The target is a helix-turn-helix protein from Bacillota.

Target sequence: MQMNLKELLEKEGKSVYWLKHETNISHGTIYKMVNNETKMISFDNLEKICKALKCTPNDVFGYKV

Starting nanobody, numbered sequentially along the chain: QVQLQESGGGLVQAGGSLRLSCTTSGFTFSILMESWFRQAPGEEREFVGAIDRSTGRTYYADSVKGRFTISRDNAKNTFYLQMNSLKTEDTAVYYCAALSVFTDKGGKKFLAMYWGQGTQVTVSS

Predicted starting complex, target first:
């Protein structure tokens, strides 16, 4: 699944470890998301990521508005 | 069984036009977004454009704005990428994709992305 999560973390100077603590999503799951290795994301996890990074789902999926 | 299939790729001269098609089938779940990505040799896959299935709103990468247009034919379950004013930099494998909602047996909702196999577009000078 193609996501911009790696780029969003780099832009904010944040680590996978930081995101794990902010979202309470497992480190393994976040690592797979950063490497575009996931097949799907729950709406709950998407909301947690967007809240932590103060971004929108469009930012996560790379759709430019 | 979910399938996306691209067609319409080929060789075209710079300044020319080409229309890609993507036919979707086997979706028992709602499709939210239909999109095009491309990948040139040795490069990362890049976003080209998307259409929101519910609103019809379209989105484009800056590199293709004003030259590429996405449209949809609801009756044919097909969406298109019209590529005009083609440049050699547009040479890539073009992939269509669908972002869909999946609901499990417990009612929990997920987003999943499904991909076509790709079609080659080659722009010669």
């Amino acid at each position: 699944m193609q996501m911009n999560l790696k780029e969003l973390l780099e832009k904010e100077g944040k680590s996978v470890y930081w995101l794990k603590h902010e979202t309470n999503i497992s480190h393994g799951t976040i690592y797979k998301m950063v490497n575009n290795e996931t097949k799907m994301i729950s709406f709950d996890n998407l909301e947690k990521i967007c809240k932590a990074l103060k971004c929108t789902p469009n930012d996560v999926f790379g759709y430019k508005v | 069984q979910v399938q996306l299939q691209e067609s319409g790729g080929g060789l075209v001269q710079a300044g020319g036009s080409l229309r890609l098609s993507c036919t979707t089938s086997g979706f028992t779940f709602s499709i939210l977004m239909e999109s095009w990505f491309r990948q040139a040799p040795g490069e990362e896959r890049e976003f080209v454009g998307a259409i929101d299935r519910s609103t019809g709103r379209t989105y484009y990468a800056d590199s293709v704005k004003g030259r590429f247009t996405i449209s949809r034919d609801n009756a044919k379950n097909t969406f298109y990428l019209q590529m005009n004013s083609l440049k050699t930099e547009d040479t890539a494998v073009y992939y269509c994709a669908a972002l869909s909602v999946f609901t499990d047996k417990g009612g929990k909702k997920f987003l999943a992305m499904y991909w076509g196999q790709g079609t080659q577009v080659t722009v010669s000078s």

Every structure and binding outcome here is a prediction, with no affinity measurement behind it.

## Mutant 1: L99V/K108H

Both swaps fall in the binder's CDR3, where L99 rests against target F61 and K108 only grazes target S42. Predicted binding is weaker, so the starting design remains the baseline. The mutant has no reliable placement on the target. Valine may be too short to reach F61, but the histidine could also be responsible.

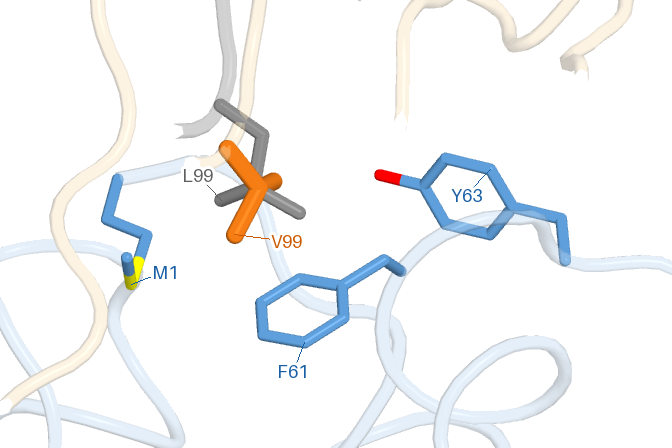
L99V beside target M1, F61 and Y63, with the old side chain in gray, the new one in orange and target residues in blue. Each close-up shows one of several predicted models, with close polar atoms joined by dashes; the text counts only contacts that most of the models share.

## Mutant 2: V101Y/A112V

In CDR3, V101 lies against target F43, while A112 brushes target K39 and M40. The modelled interface deteriorates, and the pair is dropped. The bound arrangement is too uncertain to assign new contacts. Both swaps add bulk, so crowding at either site is plausible.

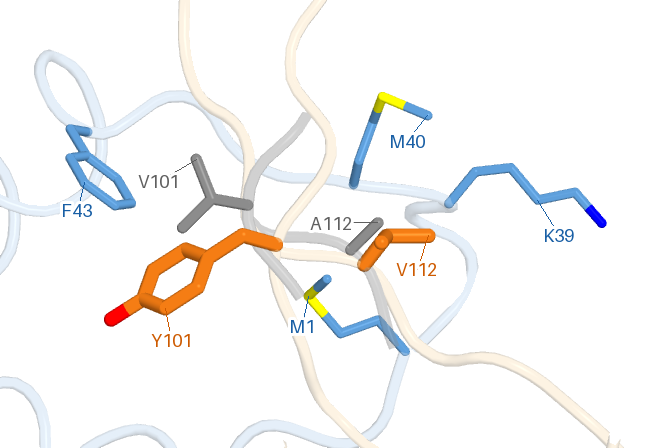
A112V and V101Y with target M1, K39, M40 and F43.

## Mutant 3: L111Y

CDR3 residue L111 makes a backbone-to-backbone hydrogen bond with target I41, and its side chain meets target F43 and F61. The mutant is predicted to bind far more tightly and becomes the baseline.

Y111 keeps those contacts and also reaches target L46. The larger aromatic ring probably fills this hydrophobic patch more completely than leucine does. Nearby contacts shift too: binder F37 and L99 pick up target Y63 as binder A50 loses it, and target K64 passes from binder Y59 to binder F47.

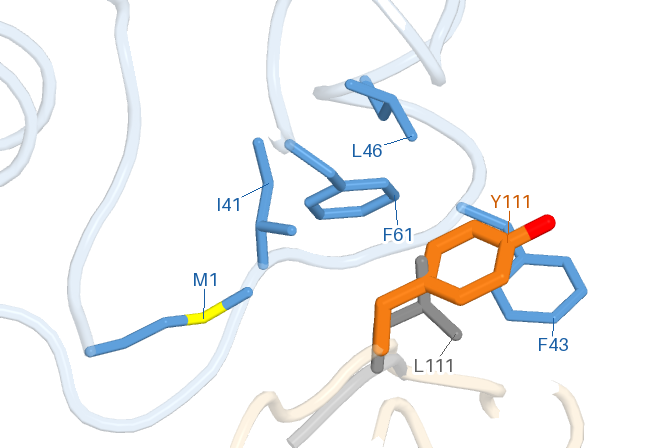
L111Y among target M1, I41, F43, L46 and F61.

## Mutant 4: M33P/V101M

M33 in CDR1 touches target Y63, and V101 in CDR3 touches target F43. Predicted binding is much weaker, and neither swap is kept. No dependable complex emerges. Proline could cost the Y63 contact and distort the local backbone, though its effect cannot be separated from that of the longer side chain at 101.

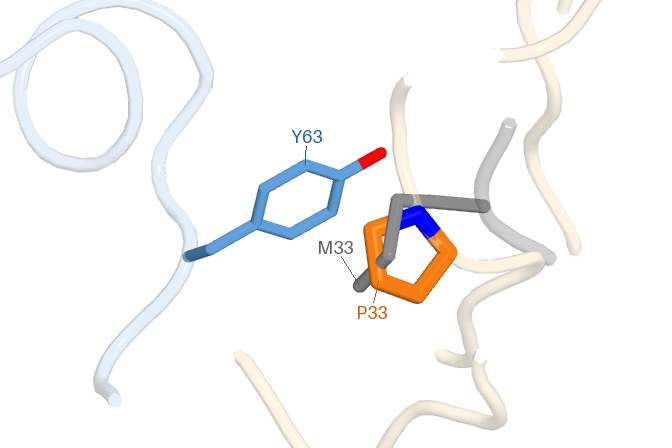
M33P laid onto the earlier design's pose, next to target Y63.

## Mutant 5: L99K/F110L

Binder L99 now contacts target F61 and Y63, while F110, also in CDR3, lies along target M40, I41 and S42. The modelled interface deteriorates sharply, leaving the baseline in place. The mutant's position on the target is unresolved. A charge beside aromatic residues at 99 and the loss of a broad ring at 110 are both possible costs.

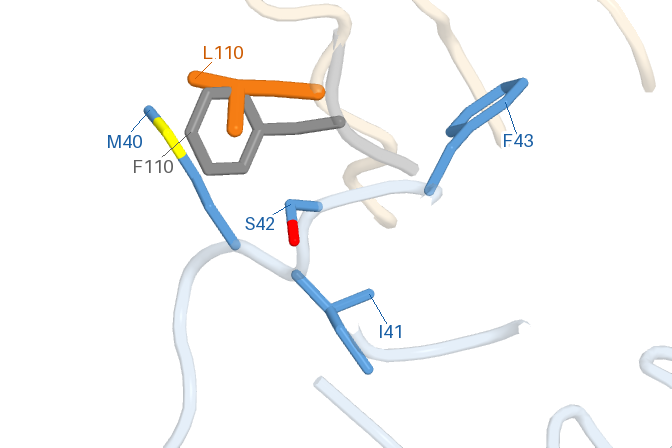
F110L with target M40, I41, S42 and F43.

## Mutant 6: F110Y/Y111L

Binder F110 covers target M40 through S42. Its neighbor Y111 bonds to the backbone of target I41 and sits against F43, L46 and F61. This pair is predicted to bind far more weakly and is set aside. There is no trustworthy pose to inspect. Returning to leucine undoes the gain of mutant 3 and is the likely cause, leaving the effect of F110Y unknown.

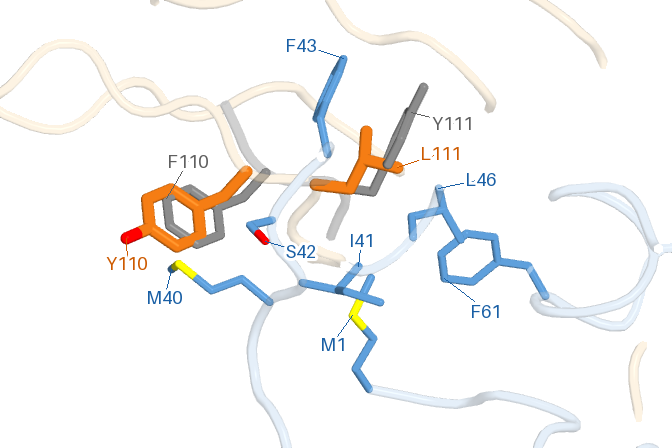
Y111L and F110Y with target M1, M40, I41, S42, F43, L46 and F61.

## Mutant 7: F102Y/M113Q

Within CDR3, F102 touches target M40, and M113 touches target M1, F61 and Y63. The modelled interface improves, and both swaps join L111Y in the baseline.

Y102 still meets target M40. Q113 keeps target M1, gives up the aromatic contacts and hydrogen-bonds to the backbone of target Q2. Binder A112 settles against target M40, while framework residues F37, F47 and Y59 lose target Y63, K64 and V65, respectively. The amide's new hydrogen bond may outweigh the lost packing, but neither swap is tested alone.

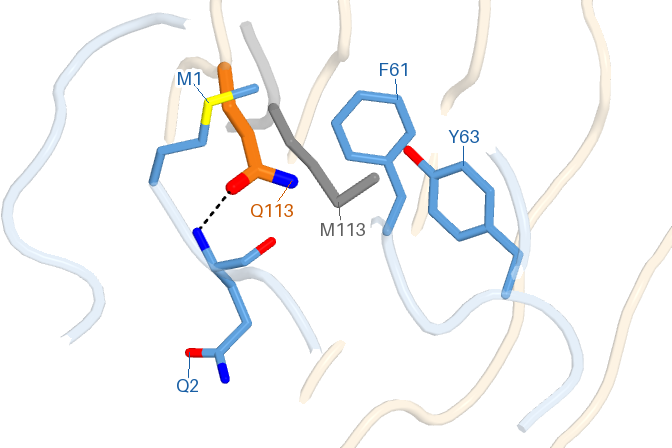
M113Q near target M1, Q2, F61 and Y63.

## Mutant 8: Y59T/Y111M

Y59 in CDR2 leans on target Y63, and binder Y111 nestles among target I41, F43, L46 and F61. Predicted binding is far weaker, so both tyrosines stay. T59 touches target K64 and V65 instead of Y63. M111 retains the backbone bond and most of the packing but misses target L46. That fits a need for the ring at 111, although the swap at 59 may contribute.

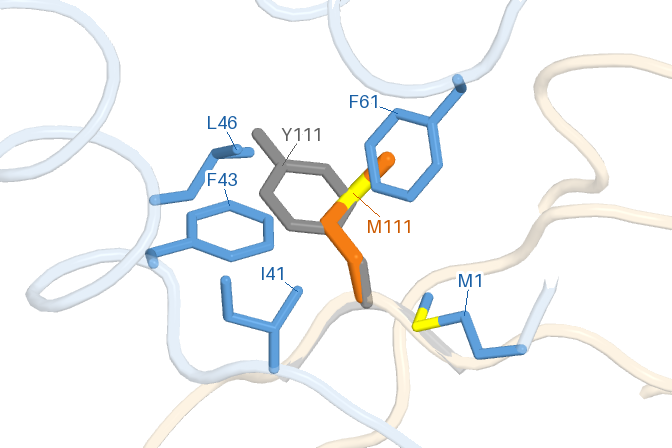
Y111M with target M1, I41, F43, L46 and F61.

## Mutant 9: L99G/F110V

Binder L99 meets target F61 and Y63, and binder F110 spans target M40, I41 and S42. The modelled interface deteriorates severely, and the baseline holds. No clear binding mode is found. Both swaps remove hydrophobic surface, and glycine may also loosen CDR3, so either could explain the loss.

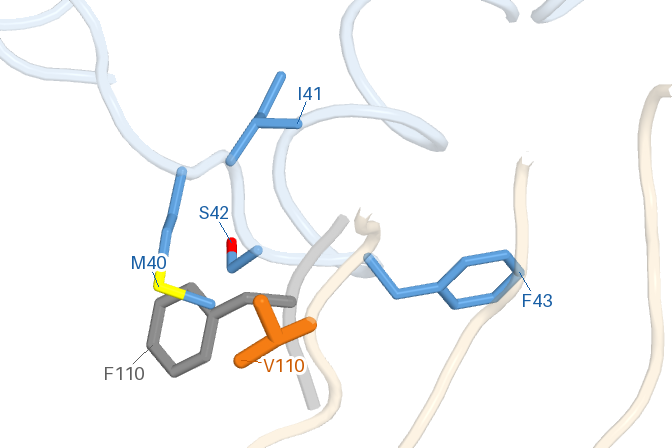
F110V beside target M40, I41, S42 and F43.

## Mutant 10: K109R

K109 in CDR3 lies against target F43, and their backbones share a hydrogen bond. Predicted binding is essentially unchanged, and lysine stays. R109 preserves both interactions, while binder Y59 regains target V65. The two long, positive side chains appear interchangeable here.

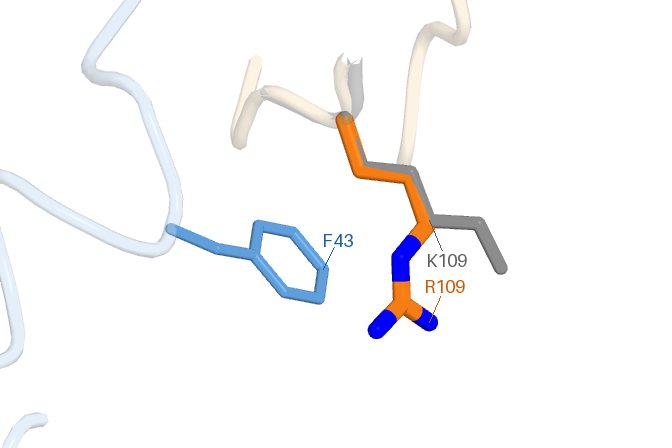
K109R next to target F43.

## Mutant 11: Y111L

Binder Y111, in contact with target I41, F43, L46 and F61, returns to leucine with no accompanying swap. The mutant is predicted to bind much more weakly and is discarded. L111 holds the backbone bond to target I41 and still touches F43 and F61, but it no longer packs against I41 or L46. Since the backbone pairing survives, tyrosine's advantage likely comes from how its side chain fills the patch.

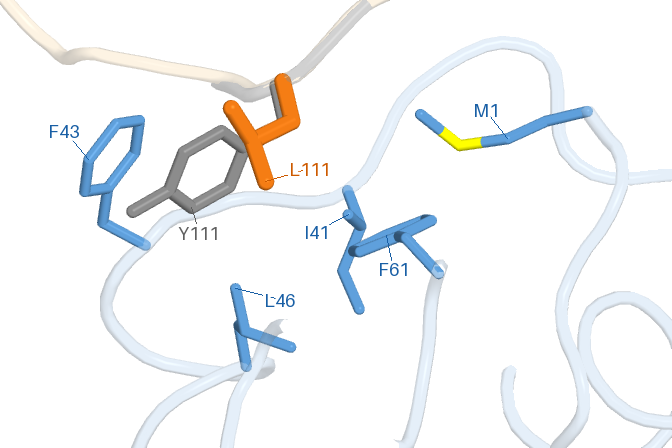
Y111L among target M1, I41, F43, L46 and F61.

## Mutant 12: Y111L/Q113M

Binder Y111 occupies the patch around target L46, while binder Q113 touches target M1 and bonds to the Q2 backbone. With both reverted, predicted binding is far weaker, and the baseline stands. The mutant cannot be placed reliably. Y111L alone already causes a large loss, so any added cost of removing the glutamine is unclear.

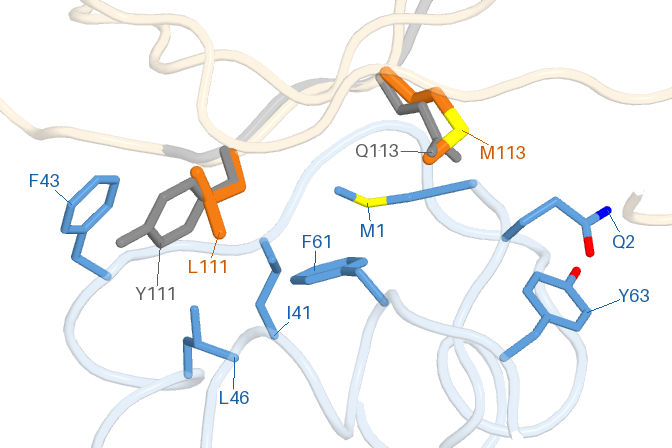
Y111L and Q113M with target M1, Q2, I41, F43, L46, F61 and Y63.

## Mutant 13: T103V/F110Y

T103 in CDR3 has no lasting contact with the target, whereas binder F110 runs along target M40, I41 and S42. Predicted binding is stronger, and both swaps enter the baseline.

Y110 touches the same residues and V103 still has no steady partner, so these contacts do not explain the gain. Tyrosine is at least tolerated at 110 here, which supports Y111L as the main problem in mutant 6.

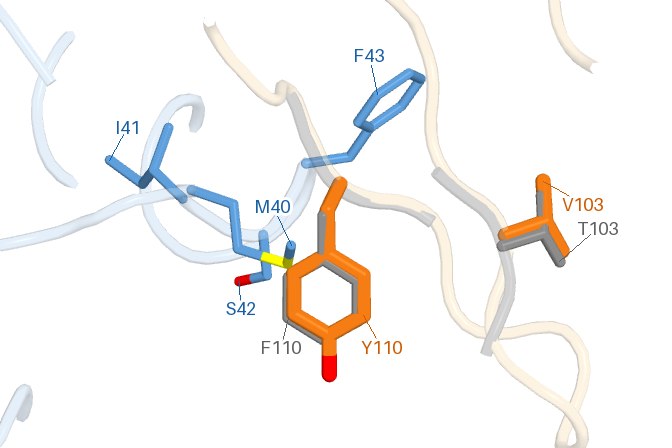
F110Y and T103V with target M40, I41, S42 and F43.

## Mutant 14: L99W/K109V

In this baseline, binder L99 touches target F61, and binder K109 both rests on target F43 and bonds to its backbone. The modelled interface deteriorates greatly, and neither swap carries forward. The complex is too uncertain to read. Tryptophan may crowd its site, or the short, branched valine may cover F43 poorly.

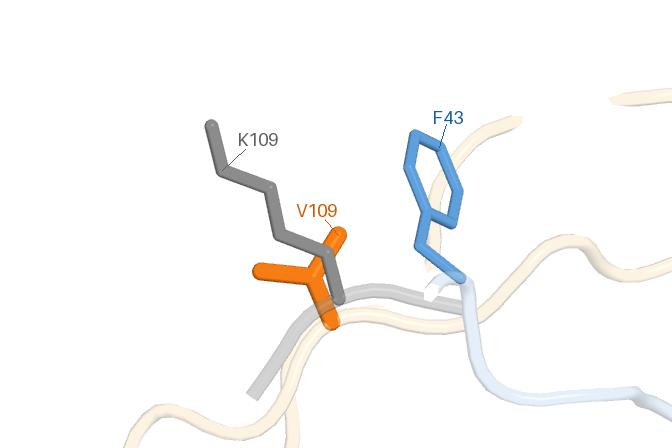
K109V beside target F43.

## Mutant 15: L99W/Y102L

Binder L99 sits against target F61, and binder Y102 against target M40. The pair is predicted to bind far more weakly, so the baseline is retained. W99 keeps target F61, adds M1 and hydrogen-bonds to Y63, while L102 still meets target M40. These contacts do not account for the loss. Strain from the bulky indole or removal of the ring at 102 might.

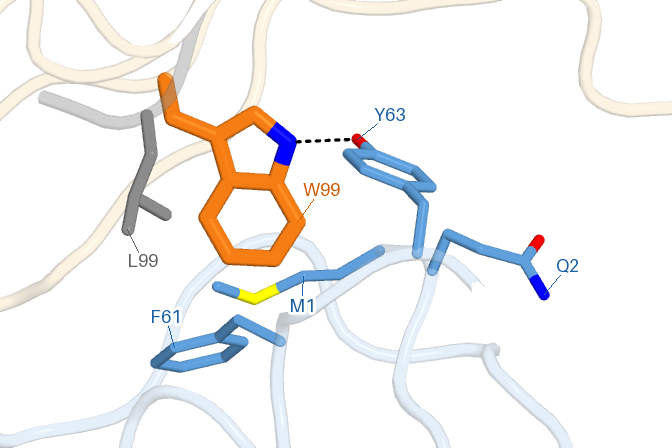
L99W with target M1, Q2, F61 and Y63.

## Mutant 16: L99F/K109E

The swaps replace binder L99, next to target F61, and binder K109, paired with target F43. Predicted binding is weaker, and the baseline is unchanged. F99 touches target M1 as well as F61, and E109 keeps both the backbone bond and the packing with target F43. No lost contact explains the result, though extra bulk at 99 or charge reversal at 109 could.

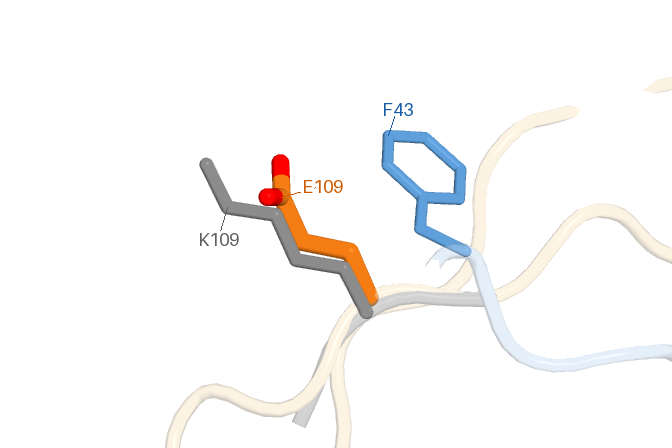
K109E next to target F43.

## Final design

The best design is mutant 13, which carries F102Y/T103V/F110Y/L111Y/M113Q, all in CDR3. It is predicted to bind far more tightly than the starting nanobody, and its interface is modelled with confidence.

Final sequence: QVQLQESGGGLVQAGGSLRLSCTTSGFTFSILMESWFRQAPGEEREFVGAIDRSTGRTYYADSVKGRFTISRDNAKNTFYLQMNSLKTEDTAVYYCAALSVYVDKGGKKYYAQYWGQGTQVTVSS

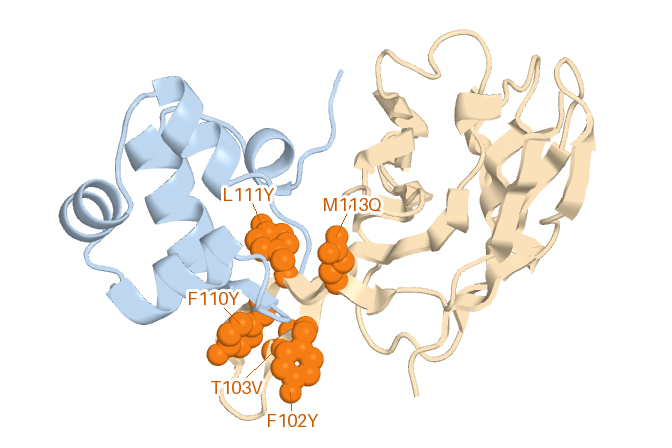
The whole final complex, with the target in pale blue, the binder in pale orange and side chains that differ from the start as orange spheres.

## What this target wants

The predictions favor a CDR3 that pairs its backbone with the target, joining binder 109, 111 and 113 to target F43, I41 and K39, respectively. The clearest side-chain preference is tyrosine at binder 111, reaching into the hydrophobic patch of target I41, F43, L46 and F61.

Around that anchor, they favor aromatic residues at binder 102 and 110 against target M40, and glutamine at 113 near the target Q2 backbone. These preferences, like valine at 103, come from paired swaps and are less certain. Binder L99 and V101 supply modest aliphatic side chains for target F61 and F43, and either lysine or arginine serves at 109.

Outside CDR3, binder M33, F47, A50 and Y59 surround target Y63, and binder F37 and W115 meet target Q2. Hydrogen bonds link binder Y59 to target N58 and binder K65 to the target V65 backbone.

The predictions argue most directly against leucine at binder 111, and methionine there also misses target L46. Every mutant that replaces binder L99 or removes the ring at 102 or 110 has weaker predicted binding, though each carries a second swap. Extra bulk at 99 warrants caution even when it adds contacts.